Substitutions at a nanobody interface with MutS

An asparagine on a helix of the target met all three of a nanobody's framework, CDR1 and CDR3 in the starting model. That target was the DNA mismatch repair protein MutS from Mycoplasmatota, possibly a single domain of it. Every structure and every effect on binding described here was computed, and none was measured.

Target sequence: MFCIDLHGYDVNQAISKLEIALFEAQEQGYDMLEIITGNGMGVLKVVVEEYLREGNYEWEIERQGVYLVYLQN

Starting nanobody: QVQLQESGGGLVQAGGSLRLSCAASGNIFSIILIGWYRQAPGKEREFVAGILGSLPIYADSVKGRFTISRDNAKNTVYLQMNSLKPEDTAVYYCAALLRGSEDTYWGQGTQVTVSS

This is the structural model for those sequences.
Amino acid sequence: MFCIDLHGYDVNQAISKLEIALFEAQEQGYDMLEIITGNGMGVLKVVVEEYLREGNYEWEIERQGVYLVYLQN
Amino acid sequence: QVQLQESGGGLVQAGGSLRLSCAASGNIFSIILIGWYRQAPGKEREFVAGILGSLPIYADSVKGRFTISRDNAKNTVYLQMNSLKPEDTAVYYCAALLRGSEDTYWGQGTQVTVSS
């Protein structure tokens, strides 16, 4: 499973890392990407969810502060 | 390349209002996030507000007091700052992230000072 940890990054850095990770995971043929945002980071959760919604990704909350993205094709 | 030009900073009494402007030029169609950070002396730079796609997002410390908006005809982002507090005193930087870029583009900064 491809995994990234966004904990501790600012909003711009987090989006940039997420964009790269989605591209790399798909390039390497992973079926899933795990995203760690950490606890109590309301703005990072909003940012991750909006980025995934705008990109039409299928995703779910695996557990508090952790997202699972299903990669296709 | 993107260039960002801030304006609208100044001195205001607590409880007052200011509106900051950020005019964007260059490769503006690749911008995925544009907004504002601020930095007080001796502190780390912190996110204030931004527009991600069409969604405004706010730091908790400014929700309900600050409003971010965009005028696409002028390629300008505005930060309306109401109910200002002395702790809002900082240099405010416009910042943009372009699709595919690892680097943030920064404006020169504009000083906001809120007196008691």

Numbering ran sequentially along each chain, without an antibody scheme. The asparagine, Asn12, lay in a largely helical site where hydrophobic residues such as Val11, Ile15 and Val47 accompanied the acidic Glu19, Glu50 and Glu54. Each trial altered the working design, the best nanobody so far.

In the first trial, L97Y, when placed in the starting design, shifted predicted binding very unfavorably. Leu97 in CDR3 had rested against the target's Asn12 and Ile15, whereas the variant could not be positioned with confidence. A rigid phenol ring may have been a poor fit for space that suited a branched aliphatic chain.

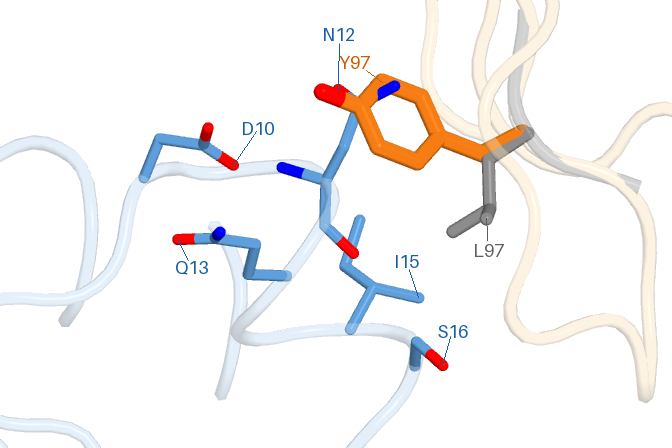
L97Y laid onto the earlier pose, with the old side chain gray, the new one orange and target residues, including Asn12 and Ile15, blue. The close-ups each come from a single predicted structure, whose polar contacts are dashed; the discussion ignores those that don't recur across predictions.

Predicted binding strength for the L52K+L97F+T104S variant seemed far lower than for the working design, and no reliable binding mode emerged. Leu52 in CDR2 had contacted the target's Ile15, Val47 and Glu50, while Thr104 in CDR3 had hydrogen-bonded to Asn12. A charge beside hydrophobic residues, a ring at 97 or the loss of threonine's methyl group could each have contributed.

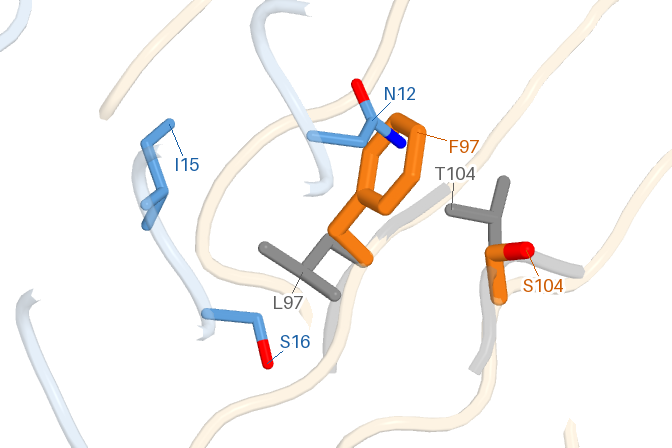
L97F and T104S laid onto the earlier pose, near target Asn12, Ile15 and Ser16.

Incorporating T104N alone was expected to reduce affinity sharply, and it too left the pose uncertain. Asparagine can form hydrogen bonds, but its amide reaches farther than threonine's hydroxyl. The link to the target's Asn12 therefore appeared to depend on geometry as well as polarity.

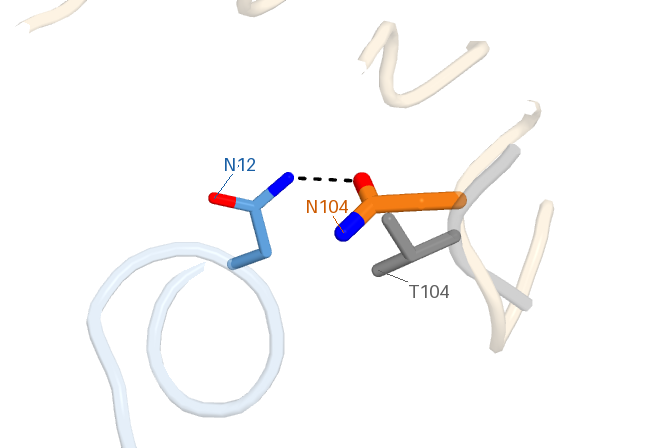
T104N beside target Asn12.

R99Y in CDR3 shifted modelled binding unfavorably. Both arginine and tyrosine only grazed the target's Glu19, so direct contacts explained little. Removing a positive charge near an acidic surface was a plausible cause.

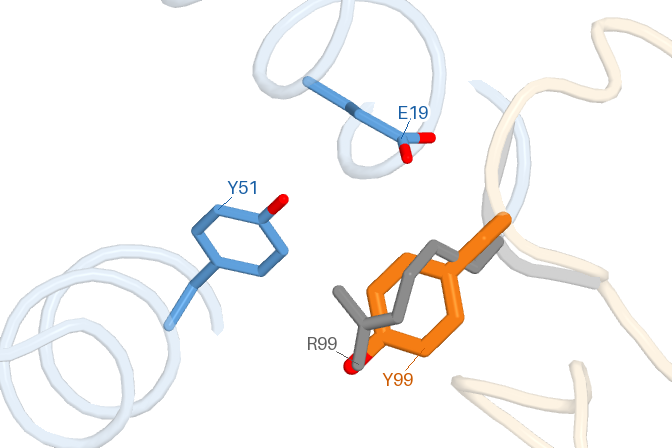
R99Y near target Glu19 and Tyr51.

Binding for the CDR3 variant A96L+R99G+S101G was computed to be weaker than for the working design. Positions 96 and 99 lost their faint contacts with the target's Asn12 and Glu19, and the backbone hydrogen bond from 101 moved from Ser16 to Glu19. The binder's Glu102 also left Ile20. Two new glycines may have loosened the loop, although the substitutions were not separated.

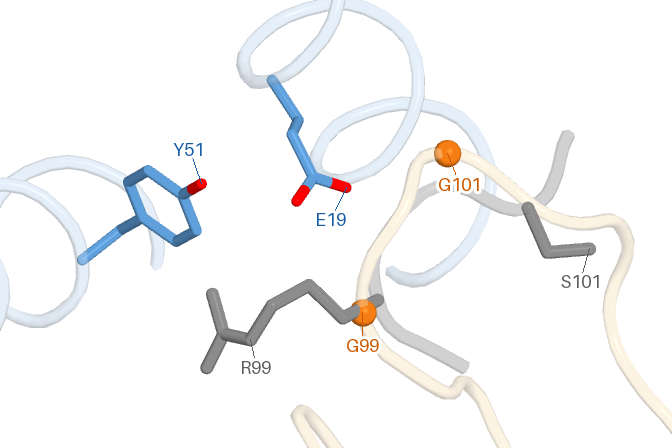
S101G and R99G near target Glu19 and Tyr51.

Incorporating L33F in CDR1 was predicted to leave affinity essentially unaltered. Phenylalanine kept leucine's contacts with the target's Asn12 and Ile15 and also reached Val11. The ring was accommodated without evident benefit, and the working design retained leucine.

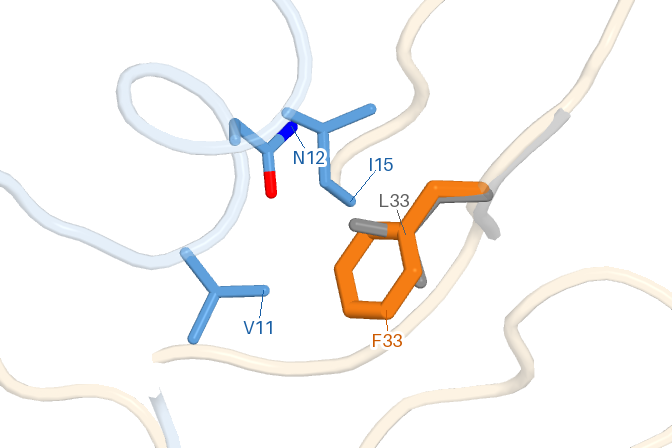
L33F with target Val11, Asn12 and Ile15.

L52W, when placed in the working design, shifted computed binding strongly in the unfavorable direction. Leucine's seat among the target's Ile15, Val47 and Glu50 gave way to an ill-defined complex. The fused rings of tryptophan were perhaps too large for that space.

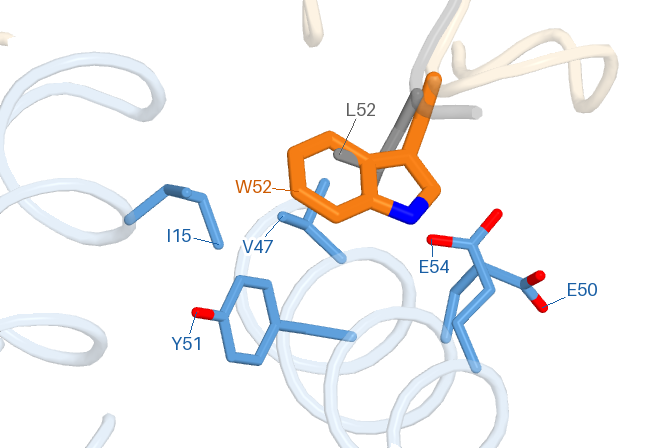
L52W with target Ile15, Val47, Glu50, Tyr51 and Glu54.

Predicted binding strength for the I57G variant seemed much lower than for the working design, with no trustworthy pose. Ile57 in CDR2 had only brushed the target's Val11, Val46 and Val47, too little to explain so large a loss. Glycine may have made the loop more flexible while uncovering a hydrophobic edge.

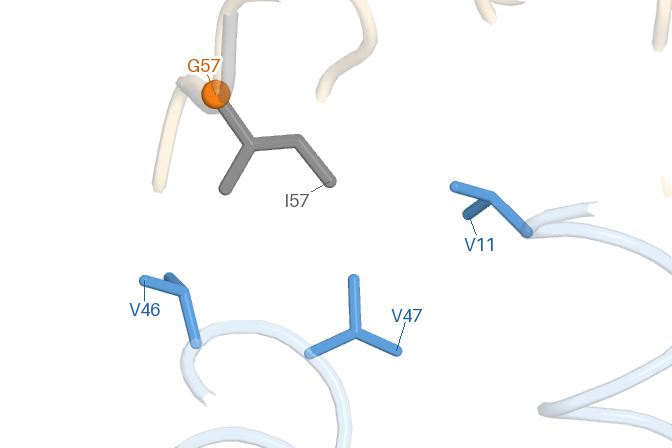
I57G laid onto the earlier pose, near target Val11, Val46 and Val47.

Incorporating R99W+S101G+T104D was expected to reduce affinity greatly, and the variant found no dependable placement. It gave up the arginine near the target's Glu19, altered the residue whose backbone bonded to Ser16, and replaced the threonine bonded to Asn12. The shift toward negative charge may also have suited this acidic site poorly.

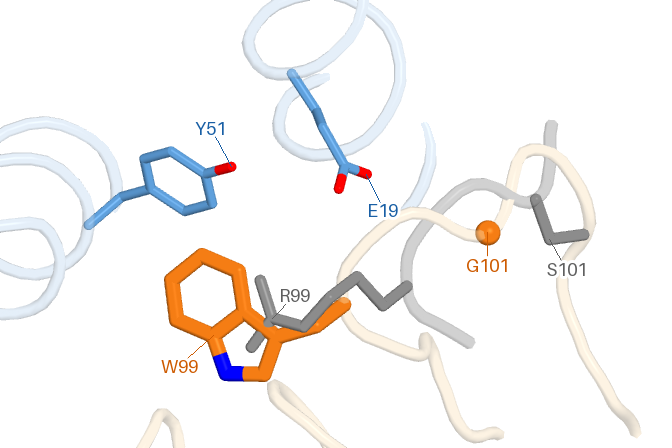
R99W and S101G near target Glu19 and Tyr51.

S54T+T104D moved predicted binding far in the unfavorable direction, again without a settled pose. Ser54 in CDR2 had made only glancing contact with the target's Glu54. Replacing Thr104, the partner of Asn12, was the likelier cause given the T104N result, though neither substitution was tested alone.

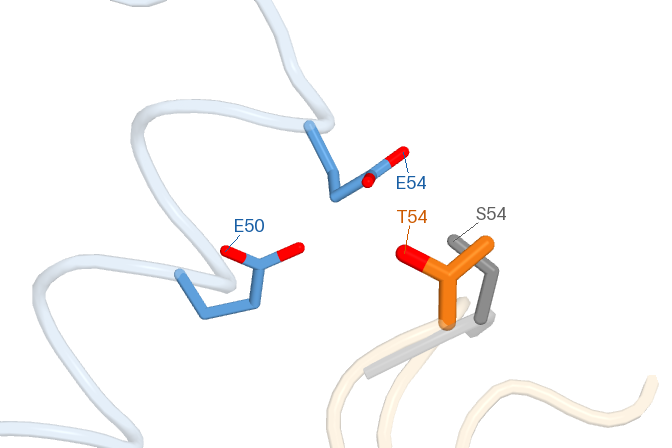
S54T near target Glu50 and Glu54.

Modelled binding strength for the G53L+P56T+G100F variant seemed higher than for the working design. In CDR3, Phe100 kept glycine's backbone hydrogen bond to the target's Glu19 and added side-chain packing against Glu19 and Phe23. In CDR2, Leu53 reached the target's Glu54, which glycine had not, while position 56 still made no lasting contact. Burial of new surface presumably outweighed the contacts lost at the target's Ile15, Ile20 and Glu50. All three substitutions entered the working design.

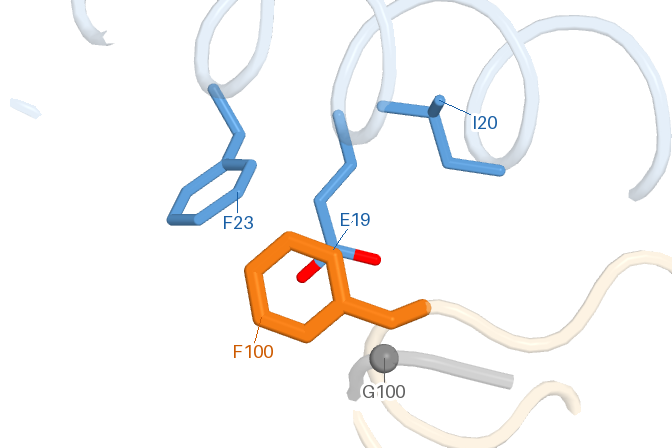
G100F with target Glu19, Ile20 and Phe23.

Incorporating I57F+T104Y was predicted to reduce affinity. Phe57 extended isoleucine's contact with the target's Val47 to Val11 and Val43. Tyr104 lay against Asn12 and Gln13 but lacked threonine's hydrogen bond, and the binder's framework Tyr37 also lost a hydrogen bond to Asn12. The added packing apparently could not compensate for these polar losses.

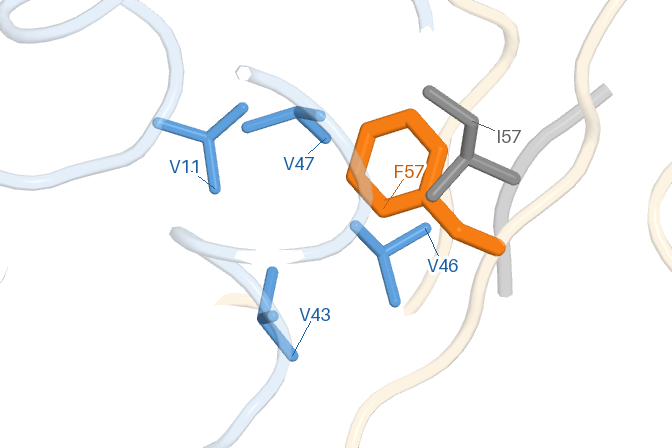
I57F with target Val11, Val43, Val46 and Val47.

The reversion L53G left computed binding about where it was. It removed the contact with the target's Glu54, and the binder's Leu52 slipped away from Ile15. Leu53 thus appeared to contribute little to the earlier gain, although it stayed in the working design.

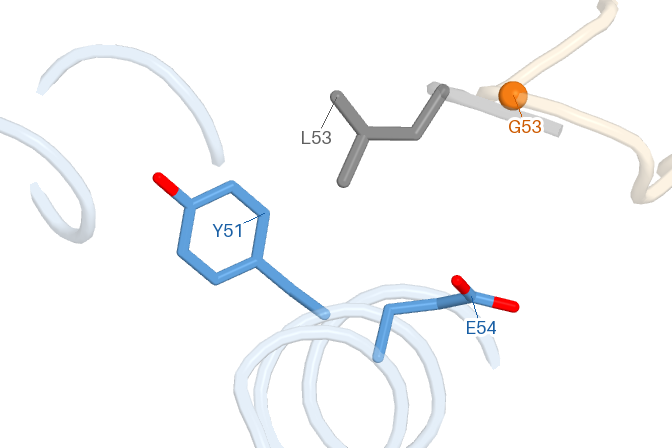
L53G near target Tyr51 and Glu54.

Predicted binding strength for the L52F variant seemed higher than for the working design. Phenylalanine preserved leucine's contacts with the target's Ile15, Val47 and Tyr51 and added Glu50. The binder's Ile32 now met Ile15 and Tyr51, although Phe100 lost touch with Phe23 and Ile57 with Val47. A single ring probably filled this mostly hydrophobic space better than leucine, without the bulk of tryptophan. Phe52 was carried forward.

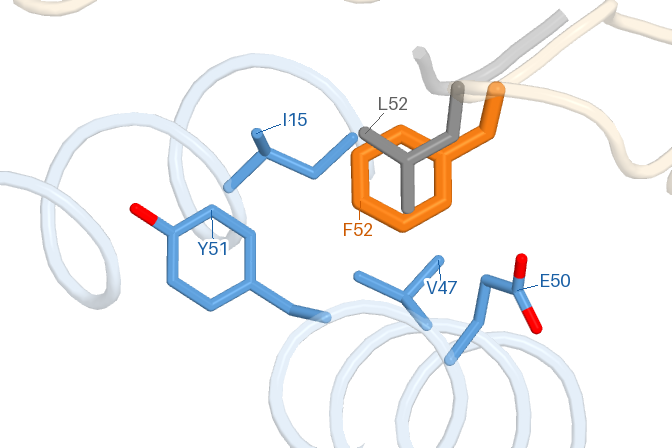
L52F with target Ile15, Val47, Glu50 and Tyr51.

Incorporating the reversion F100G was expected to reduce affinity. The backbone hydrogen bond to the target's Glu19 survived, but the packing against it disappeared, and the binder's Arg99 switched its salt bridge from Glu19 to Glu54. This isolated a contribution from Phe100, which may have both covered target surface and steadied CDR3.

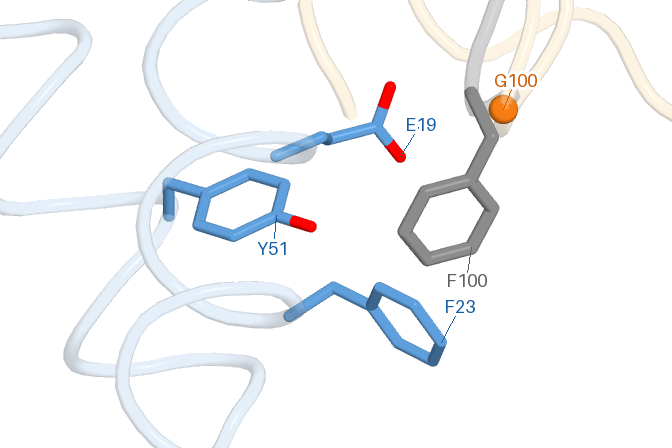
F100G near target Glu19, Phe23 and Tyr51.

L97A+R99E+F100Y shifted predicted binding very unfavorably and yielded no credible pose. Leu97 had covered the target's Asn12, Ile15 and Ser16, Arg99 had formed a salt bridge with Glu19 and a hydrogen bond with Tyr51, and Phe100 had lain against Glu19. A cavity left by alanine and repulsion between glutamates were reasonable suspects, but individual effects remained unresolved.

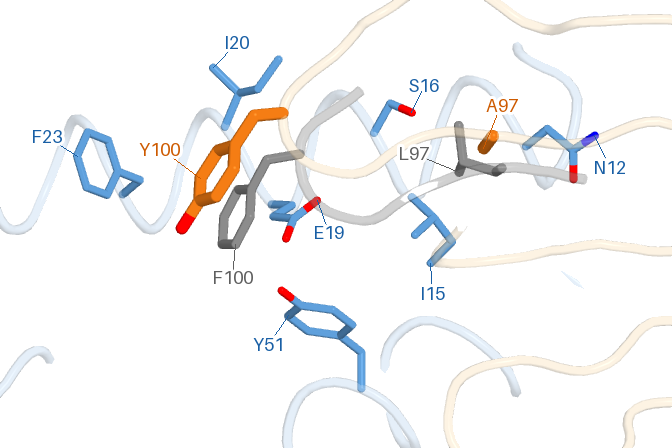
F100Y and L97A among target residues including Asn12, Ile15, Glu19 and Phe23.

Computed binding strength for the L33F+L55A variant seemed higher than for the working design. Phe33 touched the target's Val11 and Ile15, where leucine had touched Asn12 and Ile15, and Ala55 in CDR2 kept the contact with Glu50. The binder's Ser54 gained a backbone hydrogen bond to Glu50, and Ile57 settled against Val43 and Val46. A smaller residue at 55 may have let CDR2 approach more closely. However, L33F had been neutral only in an earlier background, so neither substitution could claim the gain. Both were kept.

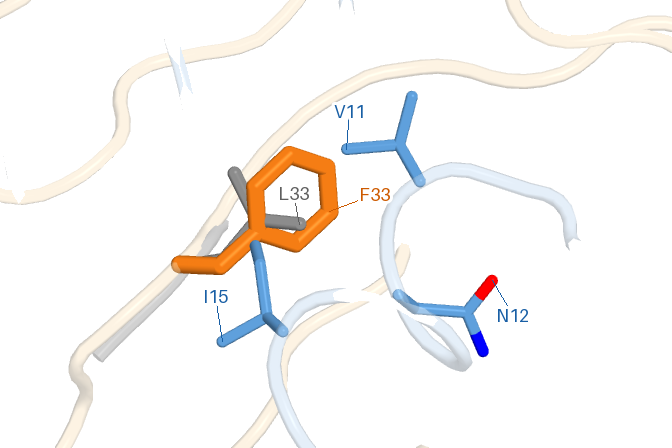
L33F with target Val11, Asn12 and Ile15.

Incorporating R99S was predicted to reduce affinity. Arginine had formed salt bridges with the target's Glu19 and Glu54, whereas serine offered just a hydrogen bond to Glu19. A new bond from the binder's Ser54 to Glu54 did not make up the difference. As with R99Y, the result pointed to a need for positive charge.

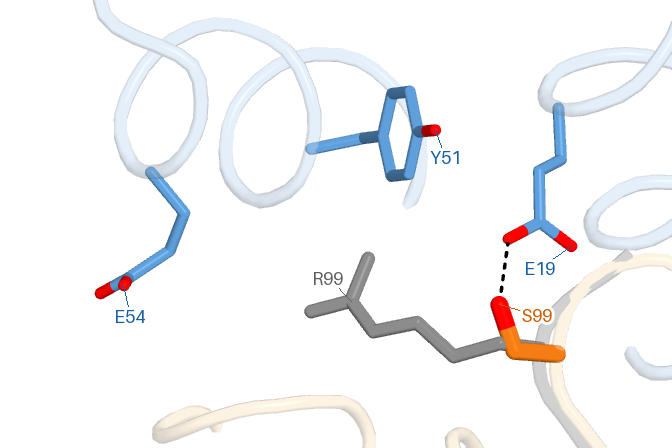
R99S with target Glu19, Tyr51 and Glu54.

F52Y+L97Q+F100Y, when placed in the working design, shifted modelled binding strongly for the worse. Tyr52 kept the contacts of phenylalanine, but Tyr100 no longer reached the target's Phe23. Gln97 gained a hydrogen bond to Asn12 while giving up Ile15 and Ser16. All three substitutions added polarity at packing positions, and the cost of burying polar groups may have been shared among them.

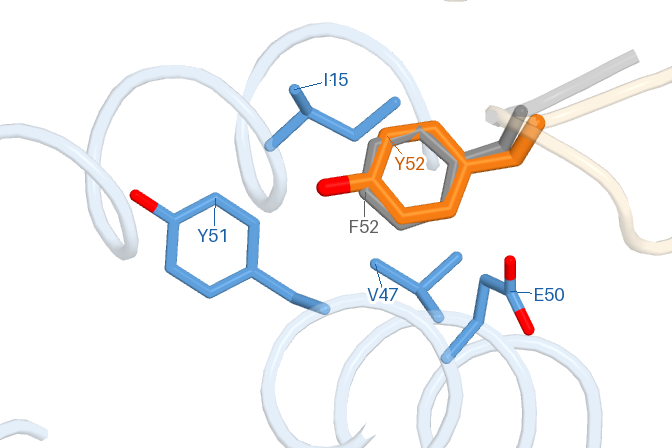
F52Y with target Ile15, Val47, Glu50 and Tyr51.

The best design overall therefore carried L33F+L52F+G53L+L55A+P56T+G100F. It had a confidently modelled interface and was predicted to bind far better than the starting nanobody.

Final nanobody: QVQLQESGGGLVQAGGSLRLSCAASGNIFSIIFIGWYRQAPGKEREFVAGIFLSATIYADSVKGRFTISRDNAKNTVYLQMNSLKPEDTAVYYCAALLRFSEDTYWGQGTQVTVSS

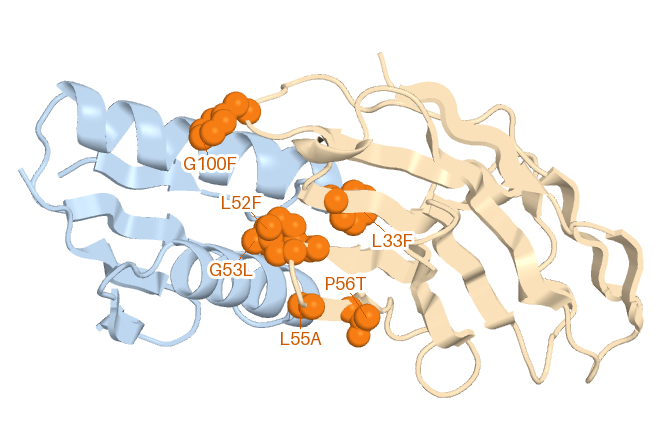
The final complex, with the target pale blue, the binder pale orange and side chains differing from the start as orange spheres.

The predictions favored a binder that combined precise hydrogen bonding to the target's Asn12 with close hydrophobic packing around it. Tyr37 and Thr104 supplied those bonds, and Leu97 covered Asn12, Ile15 and Ser16. Every variant replacing Thr104 or Leu97 fared worse, although most carried other substitutions too. Phenylalanine was preferred at 52, against the target's Ile15, Val47 and Tyr51, and at 100, against Glu19 and Phe23. Arginine at 99 matched the target's Glu19 and Glu54, while the binder's Phe33, Phe47 and Ile57 covered the patch around Val11 and Val43. Alanine at 55 was favored in company with Phe33, and position 53 was tolerant of either leucine or glycine. The models argued against tryptophan at 52, tyrosine at 97, glycine at 57 or 100, loss of the positive charge at 99, and trading hydrophobic packing for polar side chains.